# Tuning an antibody Fv against a Bacillales A/B barrel protein

The target is a stress-response A/B barrel domain-containing protein from Bacillales.

Target sequence: MKPTEATRHMRYEHMVFFKWKQNITRENESELVKELLCFKELIPGILDISAGHNITEEIDKIQGYTLGLRITFENQQALKGYAVHPVHQSFKEKIKGKYDNVLVMDYPIQN

Starting Fv, numbered sequentially along each chain: VH: QVQLVQSGAEVKKPGASVKVSCKAFGYISPTSAIHWVRQAPGQGLEWVGWILFLIGKPNYAQKFQGRVTMTRDTSISTAYMELSRLRSDDTAVYYCARMFRYPGSRFIWGQGTMVTVSS VL: DIQMTQSPSSVSASVGDRVTIACRASESVGDYLNWYQQRPGKAPQLLIYAADNLQSGVPSRFSGSGSGTDFTLTINSLQPEDFATYYCQQTYFVFATFGGGTKLEIK

This is the structural model for those sequences.
């Protein structure tokens, strides 16, 4: 399927929230944040990236999710390429078996 | 807006080492990656490796493993490539480059550093 | 471990000709394929990025096409300044592999 002119330049947000097993420390999370932030220079098509610890005061809304990642992709092709990119896959392998759940949300950026 | 300025030309004897610097001006972040590429006279472009500023971890092309060391000094936005046990076929222009992953994925190149290895 | 294969390795052409240069990747690189022009004694200069995007300042007679593994650089109405060596470069993987080059010579 060939994208239209407008959708060819449509940006996408990729948001990921991690619910770790008990053995992941705050120090471990800080190191993972550094690795995630490096994706911007290792994986093509990343317009912006942020990652960090969940510091919400809405404690009852945390649901065990303590680390967030947000990536803005320049277009849908970049998002698709990211999904199979070796750097991303290597990170996924590194965290295999260390989380209880991961929430993922991908959406086009309107306007 | 990013500019990469490399150290000057070097003449070295076989067996010596050379260390080329690459200072970044403009936007440079801790997550920046600096690549090194060389070109011997009359030959094509050959990727040597890269280093990430934030974690200081390099990745080298197999051909150079064991002879190349890439480092960085984040306080002065400078990356270094050191090549040891030089031989005459290491004579080349050595470029540093930063790969911008948006828009598209493309290099911004330094001006190049000629390294000549001769007796 | 990706290989980038350019063909032909050299081509002779006349001013005004249409020239096509091919680049094949051993694995899919999506659209992350760049083309460079290098004149003798000069650093490589970017012509095309992301398969078909013209770099600012590059004449419109240059165009790129392709996706995945097969890519083409086309020069319409060849000019004297276009006689140079052309390289493709994949930029999908972290190791930015280059093709072997295609030397374009005046006939």
């Amino acid at each position: 399927m060939k994208p239209t002119e407008a959708t060819r330049h449509m940006r996408y947000e990729h948001m990921v929230f991690f619910k770790w097993k008990q053995n992941i420390t705050r120090e471990n999370e800080s190191e993972l944040v550094k690795e995630l932030l490096c994706f911007k220079e290792l994986i093509p098509g990343i317009l912006d990236i942020s990652a960090g610890h969940n510091i919400t005061e809405e404690i009852d809304k945390i649901q065990g999710y303590t680390l967030g990642l947000r990536i803005t992709f320049e277009n849908q092709q970049a998002l698709k390429g990211y999904a199979v990119h070796p750097v991303h896959q290597s990170f996924k392998e590194k965290i295999k078996g260390k989380y209880d759940n991961v929430l993922v949300m991908d959406y086009p950026i309107q306007n | 807006q990013v500019q990469l300025v490399q150290s000057g030309a070097e003449v070295k004897k076989p067996g010596a080492s050379v260390k080329v610097s690459c200072k970044a001006f403009g936007y440079i972040s801790p997550t920046s990656a600096i690549h090194w590429v060389r070109q011997a006279p009359g030959q094509g472009l050959e990727w040597v490796g890269w280093i990430l500023f934030l974690i200081g971890k390099p990745n080298y092309a197999q051909k150079f493993q064991g002879r190349v060391t890439m480092t960085r000094d984040t306080s002065i936005s400078t990356a270094y490539m050191e090549l040891s046990r030089l031989r005459s076929d290491d004579t080349a222009v050595y470029y540093c480059a930063r790969m911008f992953r948006y828009p598209g994925s493309r290099f911004i190149w330094g001006q190049g550093t000629m390294v000549t290895v001769s007796s | 471990d990706i290989q980038m294969t350019q063909s032909p390795s050299s081509v002779s052409a006349s001013v005004g000709d249409r020239v096509t240069i091919a680049c094949r990747a051993s694995e899919s690189v999506g659209d992350y394929l760049n083309w460079y022009q290098q004149r003798p004694g000069k650093a490589p200069q970017l012509l095309i990025y992301a398969a078909d995007n013209l770099q600012s300042g590059v004449p419109s007679r240059f165009s790129g096409s392709g996706s995945g593994t097969d890519f083409t650089l086309t020069i319409n109405s060849l000019q004297p300044e276009d006689f140079a060596t052309y390289y493709c470069q994949q930029t999908y993987f972290v190791f930015a592999t280059f093709g072997g080059g295609t030397k374009l010579e005046i006939k």

All structures and binding effects here are inferred by computation, and none is measured.

## The light chain around target Pro44

With heavy A33Q + light Y32D applied, binding is predicted to be much reduced from the starting design, our baseline. Heavy Ala33 originally grazes target Glu41, and light Tyr32 rests on target Pro44. The variant cannot be placed reliably on the target. Trading a ring for a charge beside proline may be costly, but either swap could be responsible.

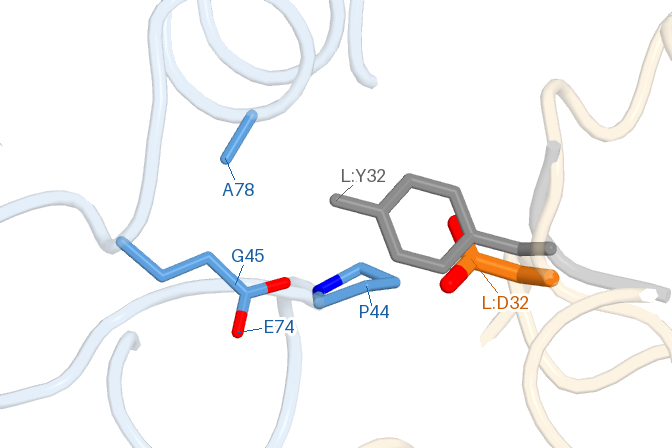
Light Y32D near target Pro44 and Ala78, with the old side chain gray, the new one orange and target residues blue. In every panel, a dashed line is a polar contact in that particular model; a bond that most other predictions lack is treated as absent in the text.

With light Y92H+F93I+V94Y, predicted affinity drops sharply. In the baseline's CDR-L3, Tyr92 lies against target Pro44, Gly81 and His85, hydrogen-bonding to the Gly81 backbone and, through its own backbone, to His85. Light Phe93 covers target Pro86, and light Val94 meets target Leu42. Changing all three leaves no dependable pose.

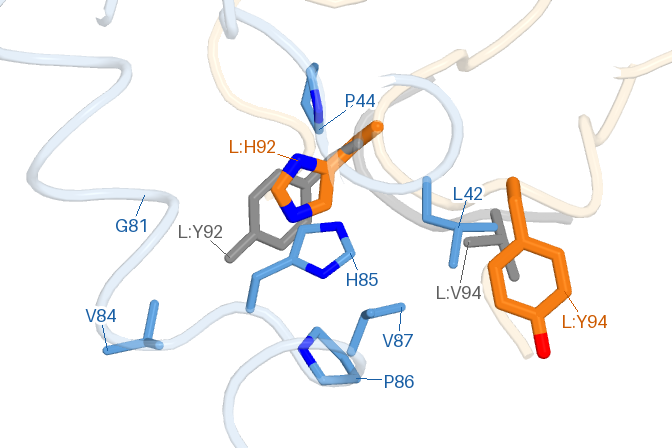
Light Y92H+V94Y with target Leu42, Pro44, Gly81 and His85.

Against the baseline, light D31L+Y92L likely loses heavily on binding, and its placement is uncertain. Light Asp31 only brushes target Gln77, so suspicion falls on light position 92, where leucine offers neither a ring nor a hydroxyl.

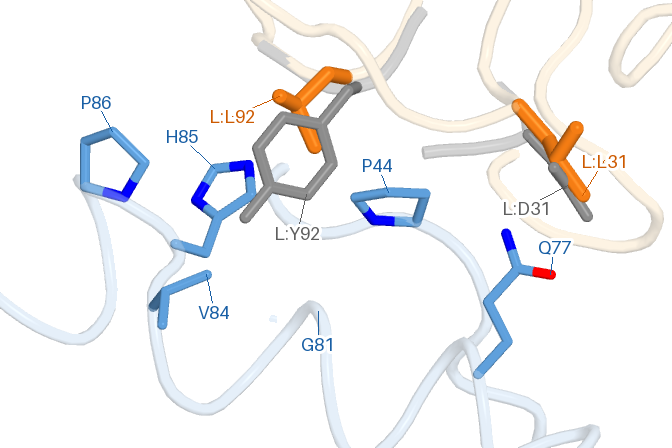
Light D31L+Y92L with target Pro44, Gln77, Gly81 and His85.

## CDR-H3 and the surrounding loops

The heavy P103E variant's modelled grip is about as tight as before. Heavy Pro103 skims target Glu74, whereas the glutamate makes a backbone hydrogen bond to it. Heavy Tyr102 meanwhile loses its contact with Glu74, perhaps cancelling the gain. The swap is not kept.

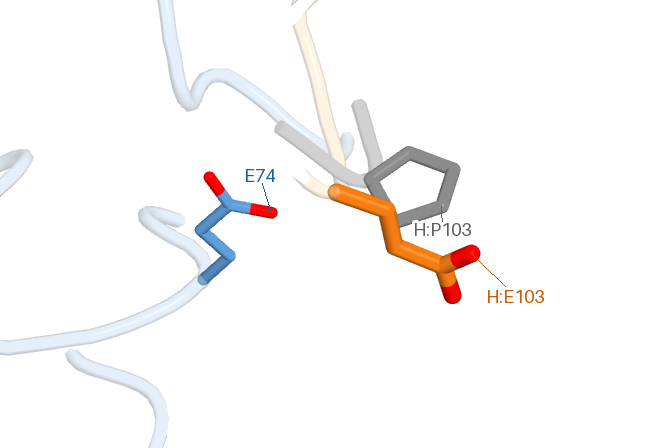
Heavy P103E beside target Glu74.

With heavy R98N+R101F + light G30S applied, binding is expected to be far weaker. Heavy Arg98 normally forms a salt bridge with target Glu41. Heavy Arg101 stretches along target residues 41 to 44, hydrogen-bonds to the Glu41 and Leu42 backbones, and pairs backbone to backbone with Gly45. Light Gly30 hardly reaches target Gln77, so the missing arginines are the likelier reason no convincing pose emerges.

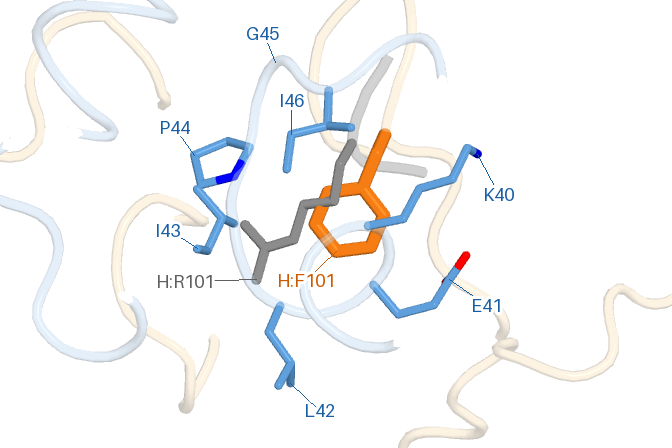
Heavy R101F against target Lys40 through Ile46.

Given heavy R101V alone, affinity will probably fall steeply. This single swap is enough to leave the complex unsettled. Valine presumably lacks the reach to follow target Glu41 through Pro44, and its side chain cannot donate hydrogen bonds to the backbone at this helix end.

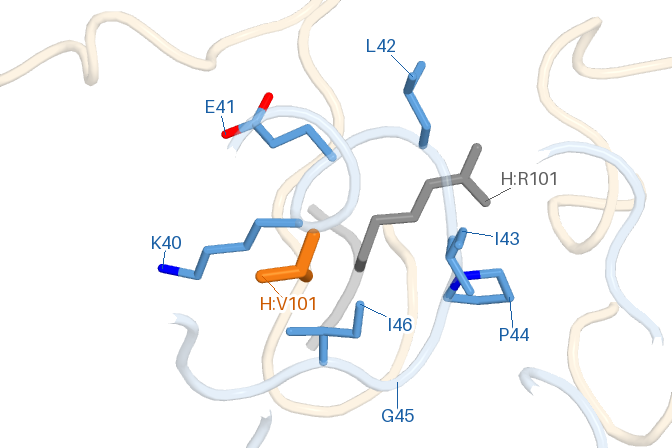
Heavy R101V with target Glu41, Leu42, Pro44 and Gly45.

Against the baseline, light D31E likely ties on binding. The longer acid exchanges a faint touch on target Gln77 for a salt bridge with target Arg8. Ion pairs often gain little where water competes for them, which may apply here. The baseline stands.

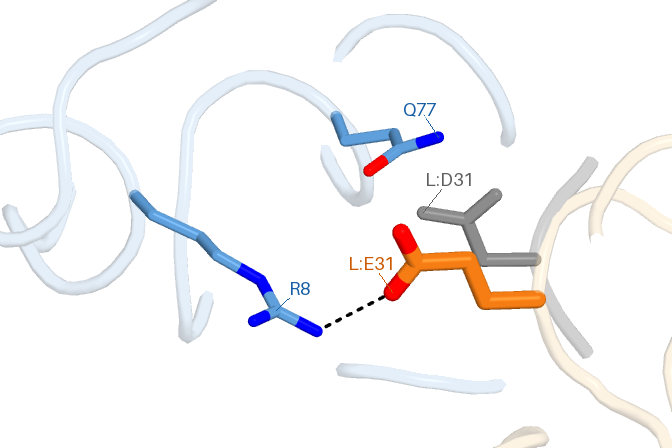
Light D31E with target Arg8 and Gln77.

The heavy W50K + light Y92T variant's predicted grip is looser than before. It removes the heavy Trp50 ring from target Leu42 and the light Tyr92 ring from target Pro44, Gly81 and His85. No trustworthy pose remains, and the two losses cannot be separated.

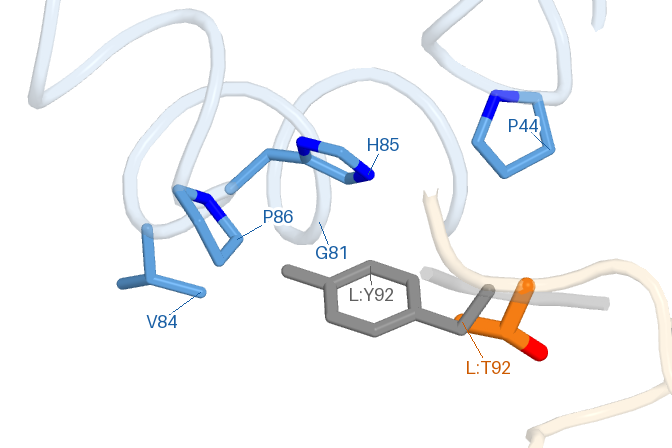
Light Y92T with target Pro44, Gly81 and His85.

With heavy P103E + light D52S applied, binding is presumably maintained. Heavy Glu103 again makes its backbone bond to target Glu74 as heavy Tyr102 leaves that residue, and heavy Arg101 loses its bond to the target Leu42 backbone. Light Ser52 gives up the aspartate's salt bridge to target Arg8, suggesting that pairing matters little. Neither swap is kept.

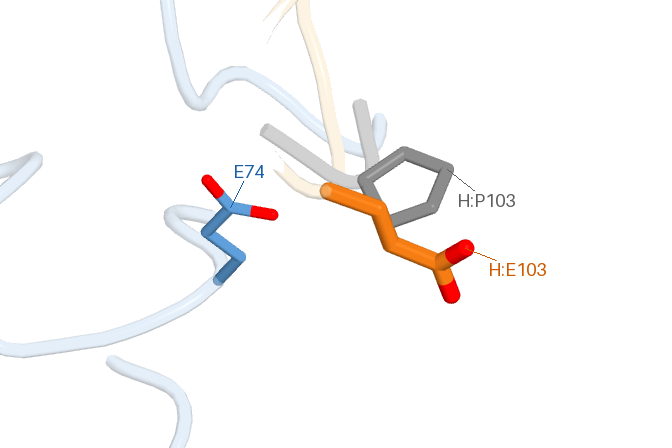
Heavy P103E next to target Glu74.

With heavy L52Y+R101K + light Y92D, expected affinity plunges. Heavy Leu52 ordinarily sits on target Cys38 and Leu42, and the variant has no clear binding mode. Lysine retains the charge of heavy Arg101 without its branched hydrogen-bonding group, but with light Tyr92 also gone, lysine cannot be judged by itself.

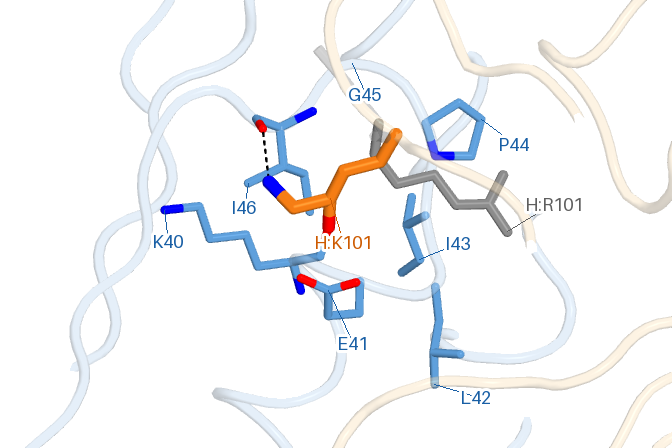
Heavy R101K along target Lys40 through Ile46.

## CDR-L1 and CDR-L3 near target Pro44 and Gly81

Against the baseline, light Y32M likely loses on binding. Methionine still touches target Pro44, yet light Tyr92 loses both its Pro44 contact and its bond to target Gly81, and heavy Arg101 stops leaning on target Leu42. The original ring may therefore help position nearby side chains.

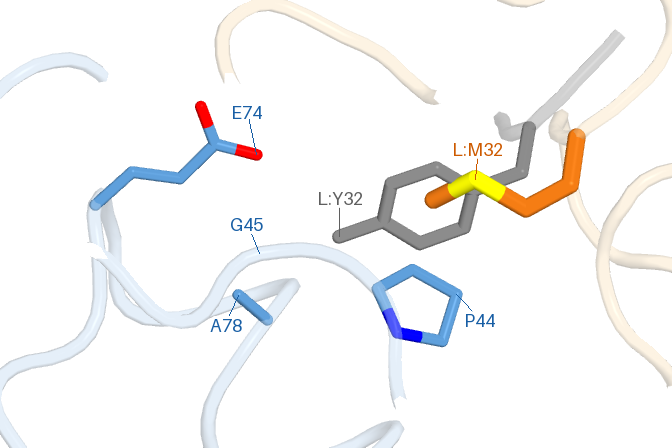
Light Y32M with target Pro44, Gly45, Glu74 and Ala78.

The light Y92N variant's computed grip is far looser than before, with no reliable pose. Here the tyrosine's loss is isolated. Asparagine can hydrogen-bond, but is probably too short to span target Pro44, Gly81 and His85.

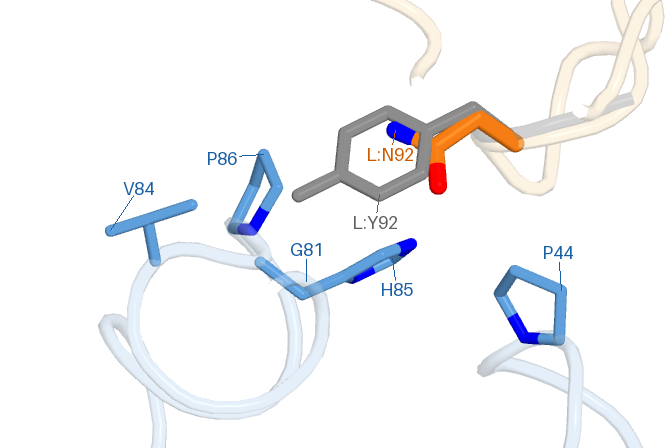
Light Y92N with target Pro44, Gly81 and His85.

With light G30Y applied, predicted binding is enhanced. Where glycine scarcely meets target Gln77, tyrosine settles against both Gln77 and Gly81. A glycine in a helix leaves an open patch that plausibly suits a flat ring. This variant becomes the baseline.

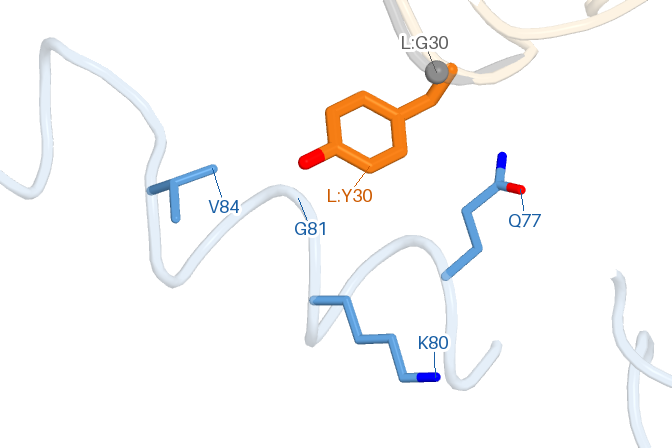
Light G30Y with target Gln77, Lys80, Gly81 and Val84.

## CDR-H3 and the light loops around target Leu42 and Glu74

In the event of heavy R98Y+R101V + light V94Y, affinity will probably decrease. Heavy Tyr98 forfeits the salt bridge to target Glu41, and heavy Val101 replaces the arginine's network with glancing contacts to target Lys40, Glu41 and Ile46. Light Tyr94 keeps target Leu42 and adds Val87, apparently too little to compensate.

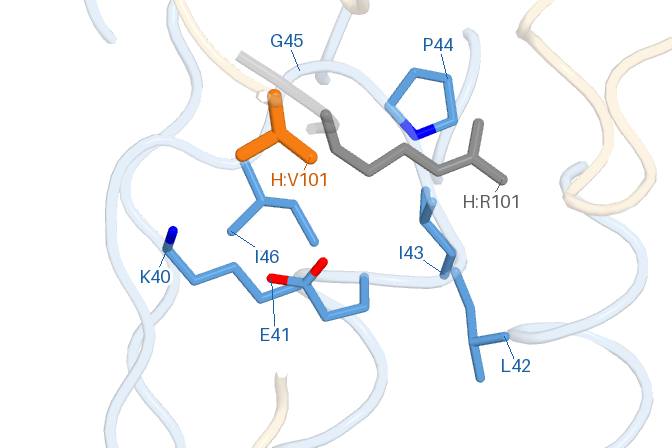
Heavy R101V with target Lys40, Glu41 and Ile46.

Against the baseline, heavy F100L+Y102R + light V94D likely wins on binding. Heavy position 100 has no lasting target contact before or after. Heavy Arg102 holds target Leu47 but drops Glu74, while light Asp94 keeps target Leu42 and reaches Val87.

Elsewhere, heavy Ile55 gains target Lys34, light Asp31 leaves target Gln77, and heavy Arg101 loses its packing against target Leu42 and its bond to Gly45. These mixed contacts do not readily explain the gain, and no single swap can claim it. All three enter the baseline.

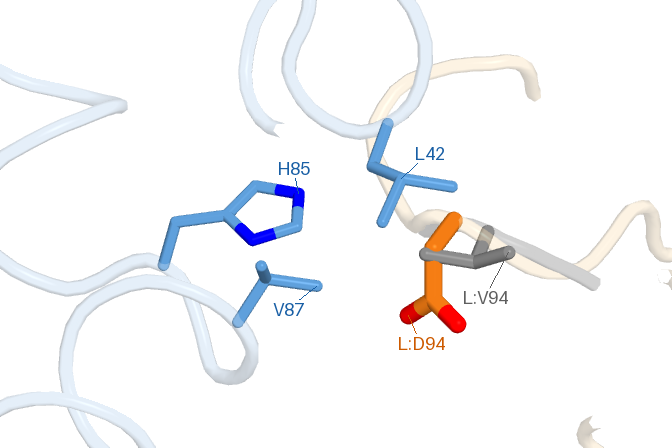
Light V94D with target Leu42, His85 and Val87.

The heavy P103E + light T91A variant's modelled grip is tighter than before. Heavy Pro103 has no stable contact in this baseline, while Glu103 makes a backbone bond to target Glu74. Light position 91 only grazes target Pro44 either way. Heavy Arg101 recovers its lost contacts with target Leu42 and Gly45, and the light Asp31 backbone bonds to target Gln77.

Heavy P103E only tied earlier. Perhaps it helps now because heavy position 102 has no Glu74 contact left to lose, or perhaps light T91A contributes. Both swaps carry forward.

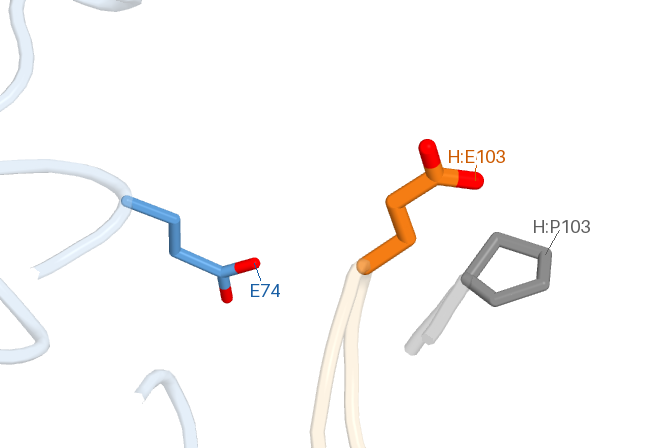
Heavy P103E alongside target Glu74.

With heavy R98E+G104H + light D31S applied, binding is presumably reduced. Reversing the charge at heavy 98 removes the salt bridge and may repel target Glu41, which also loses hydrogen bonds from heavy Ser32 and Ala33. Heavy His104 lacks the glycine's slight touch on target Glu74, and heavy Arg101 loses its bond to target Gly45. Light Ser31 keeps the backbone bond to target Gln77 and trades packing for a side-chain bond. The baseline stays.

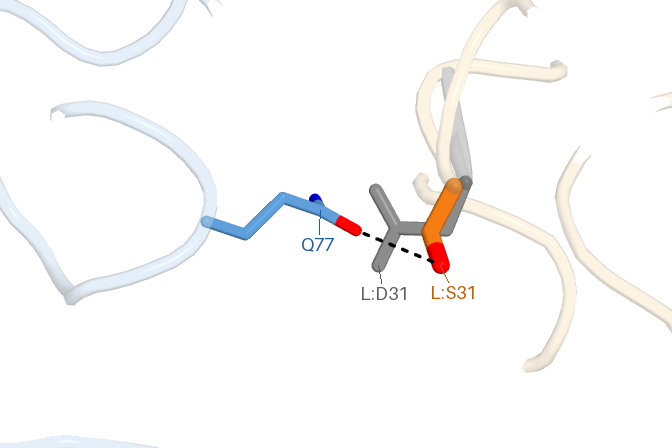
Light D31S beside target Gln77.

## The whole interface

The best design carries heavy F100L+Y102R+P103E and light G30Y+T91A+V94D, and is predicted to bind far better than the start.

Final Fv: VH: QVQLVQSGAEVKKPGASVKVSCKAFGYISPTSAIHWVRQAPGQGLEWVGWILFLIGKPNYAQKFQGRVTMTRDTSISTAYMELSRLRSDDTAVYYCARMLRREGSRFIWGQGTMVTVSS VL: DIQMTQSPSSVSASVGDRVTIACRASESVYDYLNWYQQRPGKAPQLLIYAADNLQSGVPSRFSGSGSGTDFTLTINSLQPEDFATYYCQQAYFDFATFGGGTKLEIK

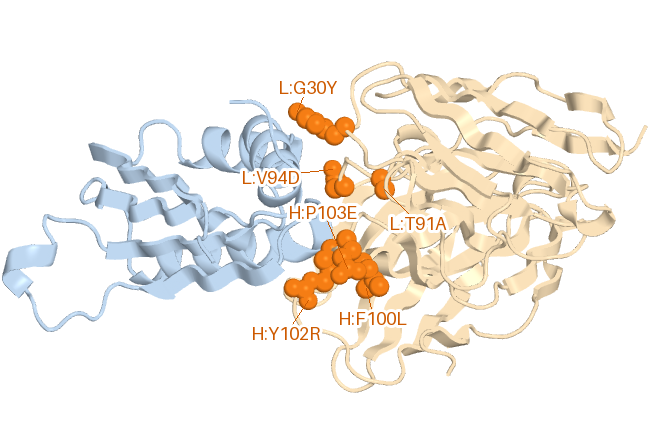
The final complex, with the target pale blue, the binder pale orange and side chains that differ from the start as orange spheres.

The predictions favor arginine at heavy 101 for the target backbone around Glu41 and Leu42, and tyrosines at light 32 and 92 around target Pro44. Single swaps support all three, as they do an added tyrosine at light 30 against target Gln77 and Gly81. Evidence from combined swaps also favors heavy Arg98 opposite target Glu41, and hydrophobic heavy Trp50 and Leu52 over target Leu42.

Heavy 100, 102 and 103 and light 91 and 94 have room for change, though their predicted gains come only in combinations. The models argue against shortening heavy Arg101, replacing the light tyrosines with nonaromatic residues or facing target Glu41 with an acid, and they show little reward for salt bridges to target Arg8.